Mutating a minibinder against a K Homology domain-containing protein

A loop tyrosine is the landmark of this site on the target, a K Homology domain-containing protein from Candidatus Lokiarchaeota archaeon. The starting 83-residue minibinder gathers side chains around it, pairs with a target strand and reaches a target helix.

Target: MIALVVDKNPVKYRCDINAKEDAILKPKNTMKRGRVRRGGRERYDSGSEKYDIGDILIAKVLSADRLNAPELTTVGKYLGKKNNGIVISIDPPKIPRVIGRNGSMIKILKNLTRTSIFVTQNGRIWLKGEDIAHERLLIDAIQKIEREAHTVGLTDRMSEYIENEKKIRGLK

Starting binder: GIIGTYRLLLKSKNKTLDVEASYFEEGGKAYVEIEIWIIDKNGEPEPDLGINFILERKLTKEEFDKIVEEFVELFKEDLYKDD

Structure prediction before any mutation:
Amino acid sequence: MIALVVDKNPVKYRCDINAKEDAILKPKNTMKRGRVRRGGRERYDSGSEKYDIGDILIAKVLSADRLNAPELTTVGKYLGKKNNGIVISIDPPKIPRVIGRNGSMIKILKNLTRTSIFVTQNGRIWLKGEDIAHERLLIDAIQKIEREAHTVGLTDRMSEYIENEKKIRGLK
Amino acid sequence: GIIGTYRLLLKSKNKTLDVEASYFEEGGKAYVEIEIWIIDKNGEPEPDLGINFILERKLTKEEFDKIVEEFVELFKEDLYKDD
């Protein structure tokens, strides 16, 4: 999932996960392993990653129940801080239309805008393109999908829309 | 539970294409999860290209494999473009 750091103190981070309640990220769940070459002893860097308010994190849920806030980890393959790209949020029930049947919509979005897209079920989408103009086009396309999610024929209309907008905007 | 998986690691001179996909059931519904990343020579997925999503969809094994393979082919161009 994509989490936004909204608060921190010496014992935990509090992260917005686009839900009613924030999640908790404890420093022990941010451990980055590394070798420290000092003092003649082999030491693993036991220091946690240092995150700041406003950071965007790729994280996994360790635990969630009705009585406790969700607990996150950034320890794992490809987890941690995203240092570039743009994050947008849409209504989570609209995510299936952004993906499309058998991935048809997300293929169109990636191909026609030449972007990377990371879609999460909590309604957050990370995206990165070659320049801001392609990123803006993708954002506009996703917003149109959200507005028109209840209609039929959306995949074909979105393909036509993106092609036309590329011409209007002078994009290749 | 998990019904099917697709795991692929392809390497070029400078990059790795890392594919993990699964077909599973949860709460009486079927899902396809596709996760694809391009990984640089330093092992960092950032600023690499990728896609990750979950789709509610009932599929045969053959249909699942075909969908995943279509996504894999899309990313092979990114894997080799700097070679």

All structures and mutation effects here are computed, not measured. Each binder mutant is made from and compared with the reference, the best design so far.

1. Does W37F/L55I/F71A improve the fit to the target? Binder W37 lies against target Y78 and F118, F71 meets target G103, and L55 has no stable partner. Prediction: No, modelled binding worsens. No reliable pose emerges. Shrinking two aromatics may cost packing, but the mutations cannot be judged separately.

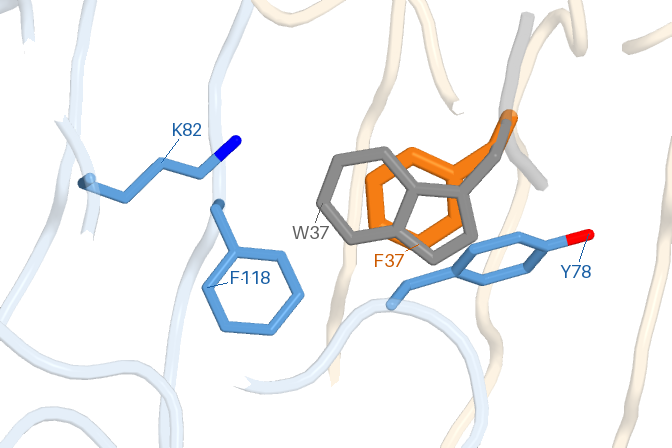
W37F beside target Y78, K82 and F118, with the old side chain gray, the new one orange and target residues blue. Here and below, any dashes link polar atoms that lie close in one sampled model; only those that persist from model to model count as bonds in the text.

2. Quick check on E46Q/N52L/F71Y: gain, loss, or wash? Binder E46 touches target K82 and hydrogen-bonds to N83, N52 pairs backbones with target V119, and F71 meets target G103. Prediction: Loss. The mutant's placement is uncertain, so contacts cannot identify the cause.

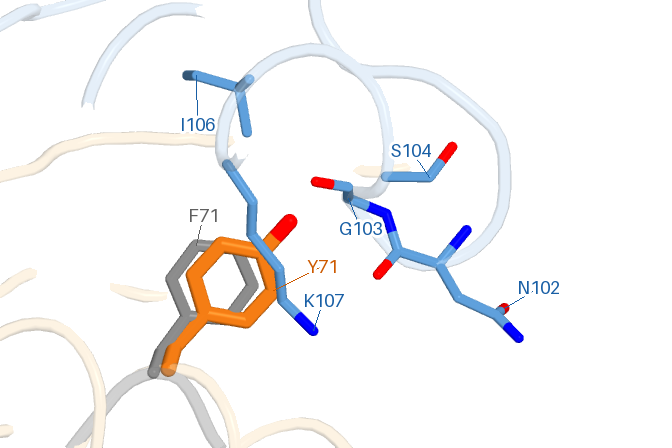
F71Y, overlaid on the earlier pose, near target G103, I106 and K107.

3. Verdict on D48A, where the strand aspartate only grazes target W126? Prediction: Neutral, and the reference stays. The side chain seems to contribute little in this design, though the mutant has no dependable pose.

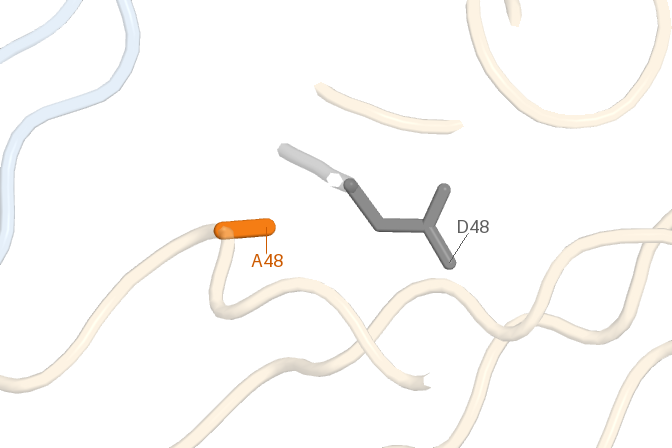
D48A, overlaid on the earlier pose, with no target residue close enough to draw.

4. Does D18R improve complementarity? Binder D18, on a strand, forms a salt bridge with target K77 and a hydrogen bond with Y78. Prediction: No, expected binding weakens. The pose is unresolved, but reversing the charge probably turns attraction to the lysine into repulsion.

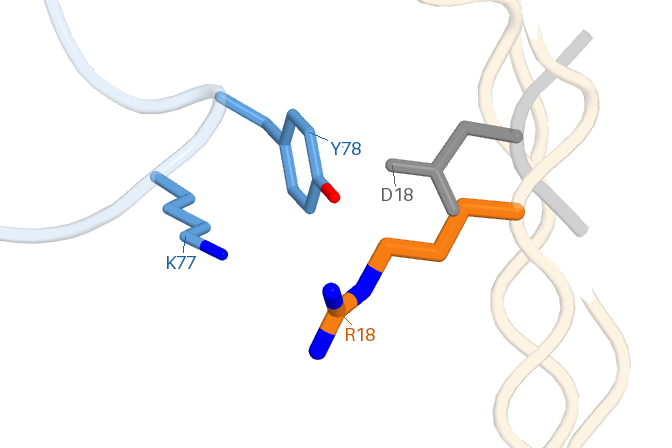
D18R beside target K77 and Y78.

5. Is P45L a gain, a loss, or a wash? This strand proline rests against target Y78. Prediction: Wash, and it is not kept. Leucine touches the same tyrosine. Binder D48 gains bonds to target K110 and S116, while E46 and L49 lose target N83 and S116 respectively, so the changes may cancel.

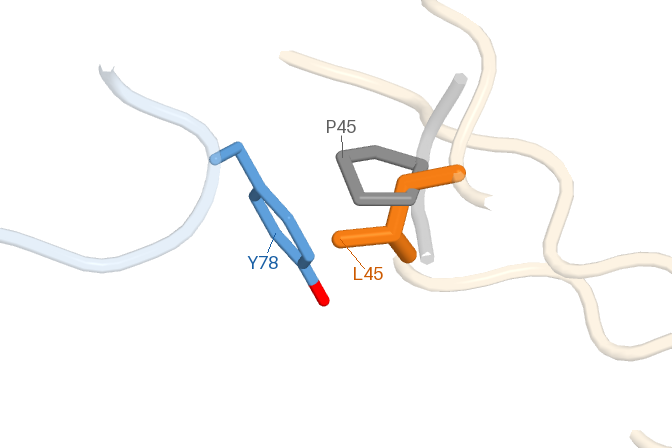
P45L beside target Y78.

6. Verdict on W37A, which removes the strand tryptophan lying against target Y78 and F118? Prediction: Detrimental. No trustworthy pose results. A methyl group presumably cannot span two aromatic neighbours as the broad indole ring does.

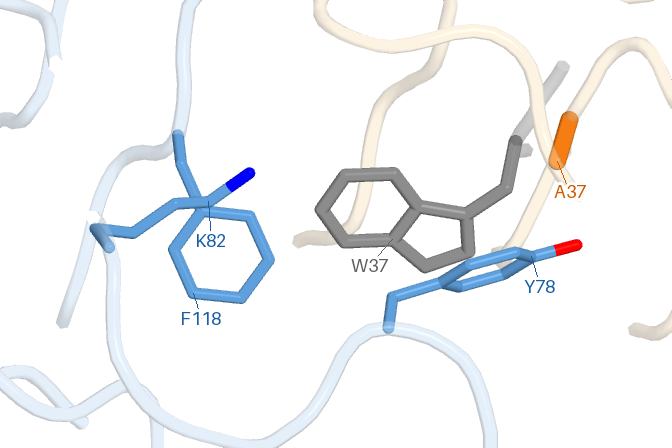
W37A near target Y78, K82 and F118.

7. Does L74I improve the interface? This helix leucine only brushes target K110. Prediction: No, computed binding is about the same, and leucine stays. Isoleucine touches target G103, K107 and K110, but the extra contact brings no evident benefit.

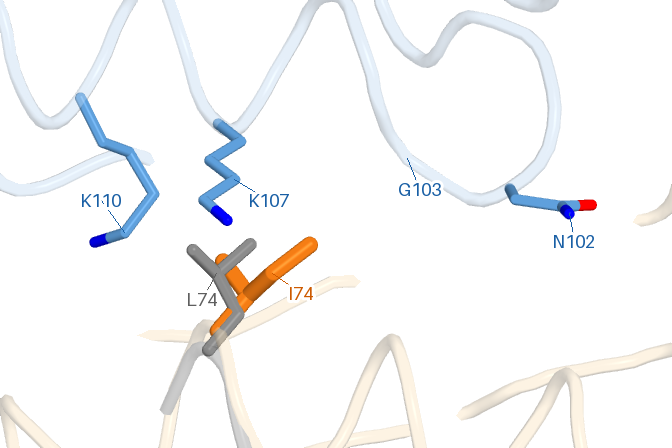
L74I near target G103, K107 and K110, with the old binder overlaid on the new pose.

8. Quick check on F53W: gain, loss, or wash? This loop phenylalanine sits against target I99. Prediction: Gain, and the mutant becomes the reference. Tryptophan reaches both I99 and N102 of the target, and the pose shifts. Binder E46 trades target N83 for a salt bridge with K128, P47 meets target W126, and D48 gains a backbone hydrogen bond to target K110, while L49 leaves target S116. The larger ring may help by reseating the neighbouring strand.

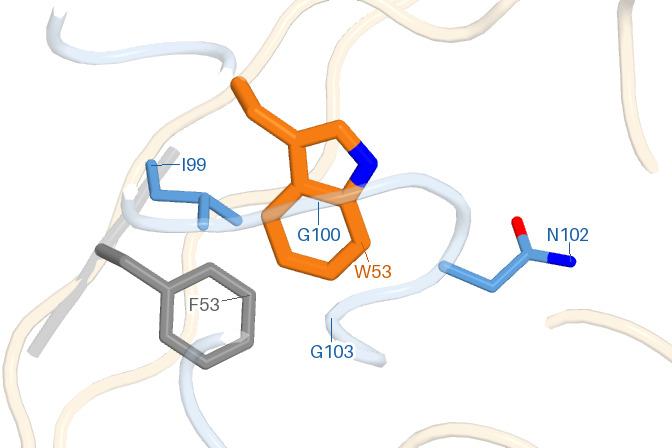
F53W near target I99 and N102, with the old binder overlaid on the new pose.

9. Verdict on D48A in this reference? The aspartate now makes a salt bridge with target K110, a hydrogen bond with S116, and backbone bonds with K110 and I117. Prediction: Detrimental. The pose is uncertain. A mutation that was neutral earlier probably hurts because the carboxylate now has partners to lose.

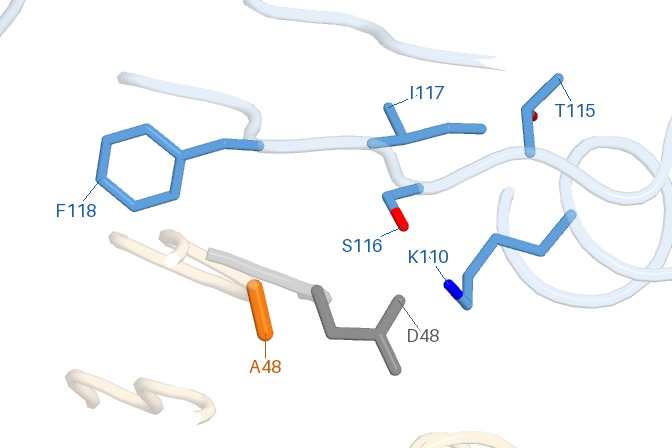
D48A near target K110, S116 and I117.

10. Does L49H improve complementarity? This strand leucine makes only glancing contact with target I106 and I117. Prediction: No, modelled binding worsens. No clear pose forms, though polar histidine may be a poor match for these nonpolar neighbours.

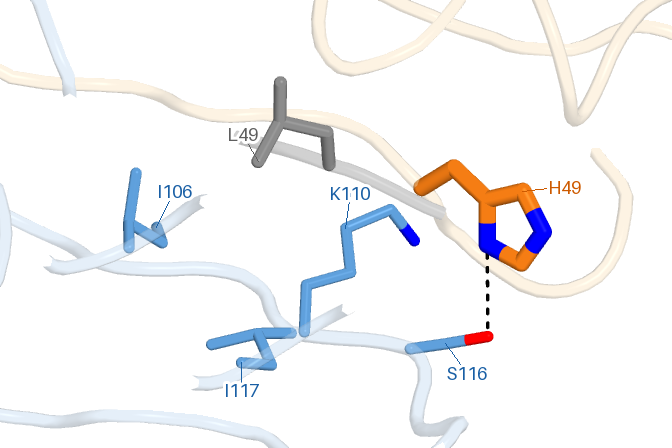
L49H near target I106 and I117.

11. Is P47W/L49V/E56Q a gain, a loss, or a wash? Binder P47 nestles among target K82, F118 and W126, L49 skims target I106 and I117, and loop residue E56 touches target R101. Prediction: A large loss. The mutant cannot be placed reliably. Tryptophan may crowd the proline's niche, but either other mutation could contribute.

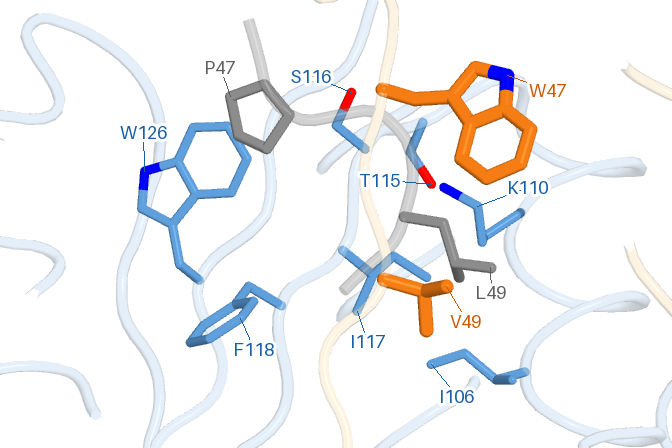
P47W and L49V near target I106, I117, F118 and W126.

12. Verdict on F71V, where the helix phenylalanine covers target G103, I106 and K107? Prediction: Detrimental. The pose is unresolved. Glycine leaves room on a helix surface that a ring can fill, and valine is probably too short to do so.

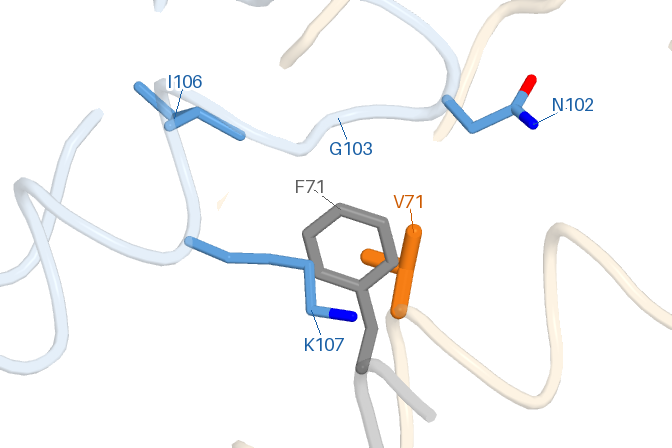
F71V near target G103, I106 and K107.

13. Does F75A improve the fit? This phenylalanine, a helical turn further on, leans against target K110. Prediction: Yes, expected binding improves greatly, and this becomes the reference. Alanine makes no lasting target contact. Binder N52 gains a backbone hydrogen bond to target Q121, and L74 moves from target K107 to N111. The ring may have hindered seating, though these contacts hardly explain so large a gain.

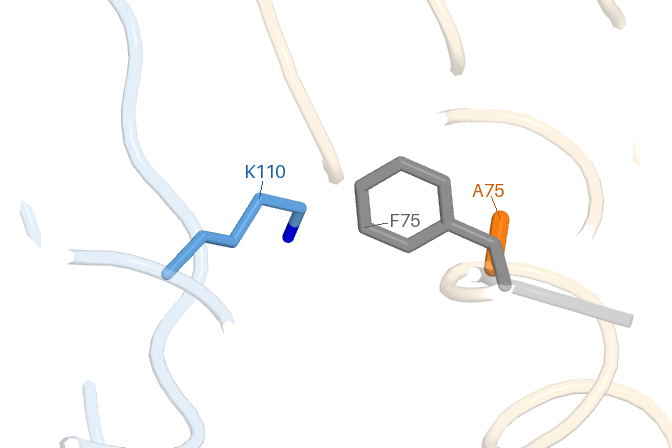
F75A beside target K110.

14. Quick check on N52P/R57E/L59K: gain, loss, or wash? In this binder loop, N52 hydrogen-bonds to target Q121, R57 has no stable partner, and L59 grazes target N102. Prediction: Gain, and all three join the reference. P52 lies against target V119, T120 and Q121, E57 meets target R101, and K59 hydrogen-bonds to target N102. Elsewhere, binder E20, W37 and L49 gain target K77, I58 and I106 respectively, while I51 loses target V119 and W53 loses target I99 and N102. A stiffer loop or better charge matching may help, but no mutation is isolated.

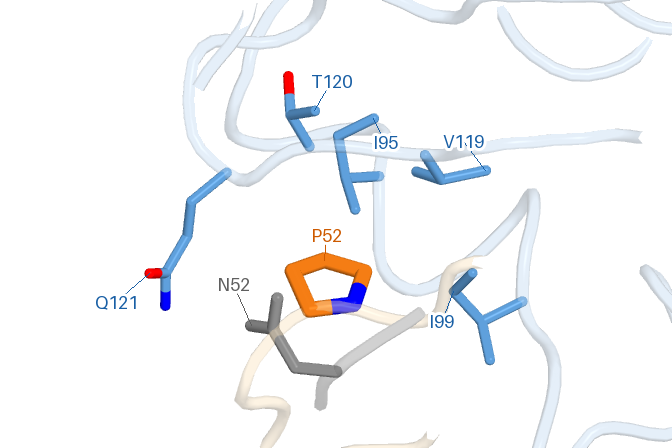
N52P near target V119, T120 and Q121.

15. Verdict on I51V/F71V/D78E? Binder strand residue I51 contacts target I99 and I106, F71 covers target G103, I106 and K107, and helix residue D78 has no regular partner. Prediction: Strongly detrimental. No credible pose emerges. F71V hurt alone earlier, and shortening I51 may further empty the same patch, though each share is unknown.

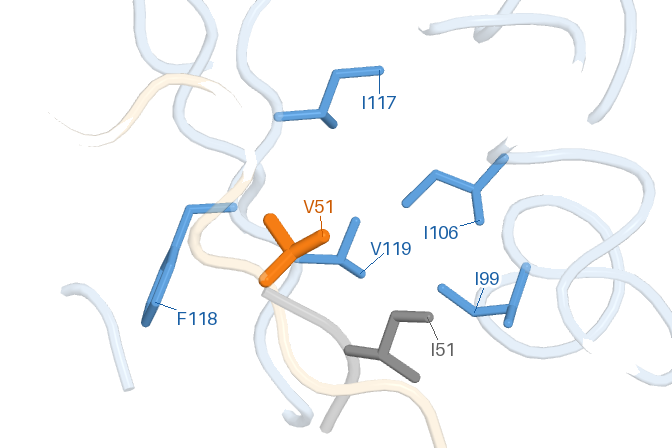
I51V, overlaid on the earlier pose, near target I99 and I106.

16. Does F71N improve complementarity where the ring meets target G103, I106 and K107? Prediction: No, computed binding weakens. Asparagine keeps no consistent target contact, probably because it is too small and polar for this surface.

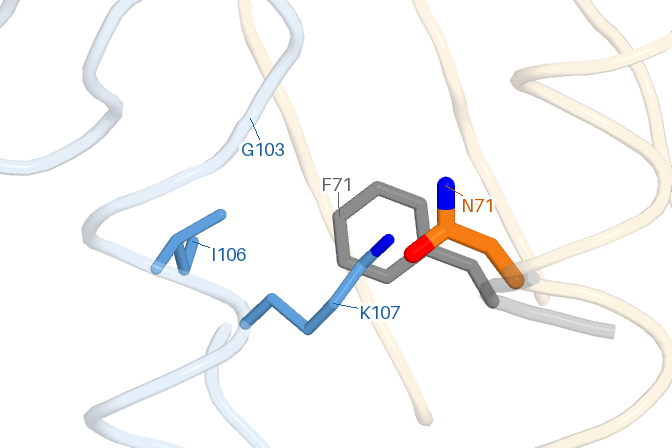
F71N near target G103, I106 and K107.

The best design is mutant 14, carrying N52P/F53W/R57E/L59K/F75A, and it is predicted to bind far better than the start.

Final binder: GIIGTYRLLLKSKNKTLDVEASYFEEGGKAYVEIEIWIIDKNGEPEPDLGIPWILEEKKTKEEFDKIVEEFVELAKEDLYKDD

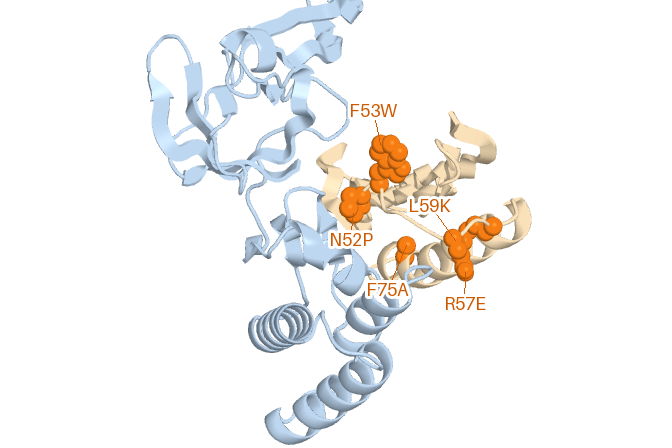
The final complex, with the target pale blue, the binder pale orange and side chains that differ from the start as orange spheres.

The predictions favor a binder whose strand pairs with target I117 and V119 through the backbones of D48 and G50. On one side, they favor acidic D18 at target K77, a broad aromatic W37 across target Y78 and F118, and possibly compact P47 by target W126. On the other, they favor nonpolar L49, F71 and probably I51 around target I106, plus the D48 carboxylate where it reaches target K110. In the binder loop they favor W53 and, as a group, P52, E57 and K59. They prefer small alanine to phenylalanine at binder position 75, and argue against a positive charge at 18, histidine at 49, and small side chains at 37 or 71.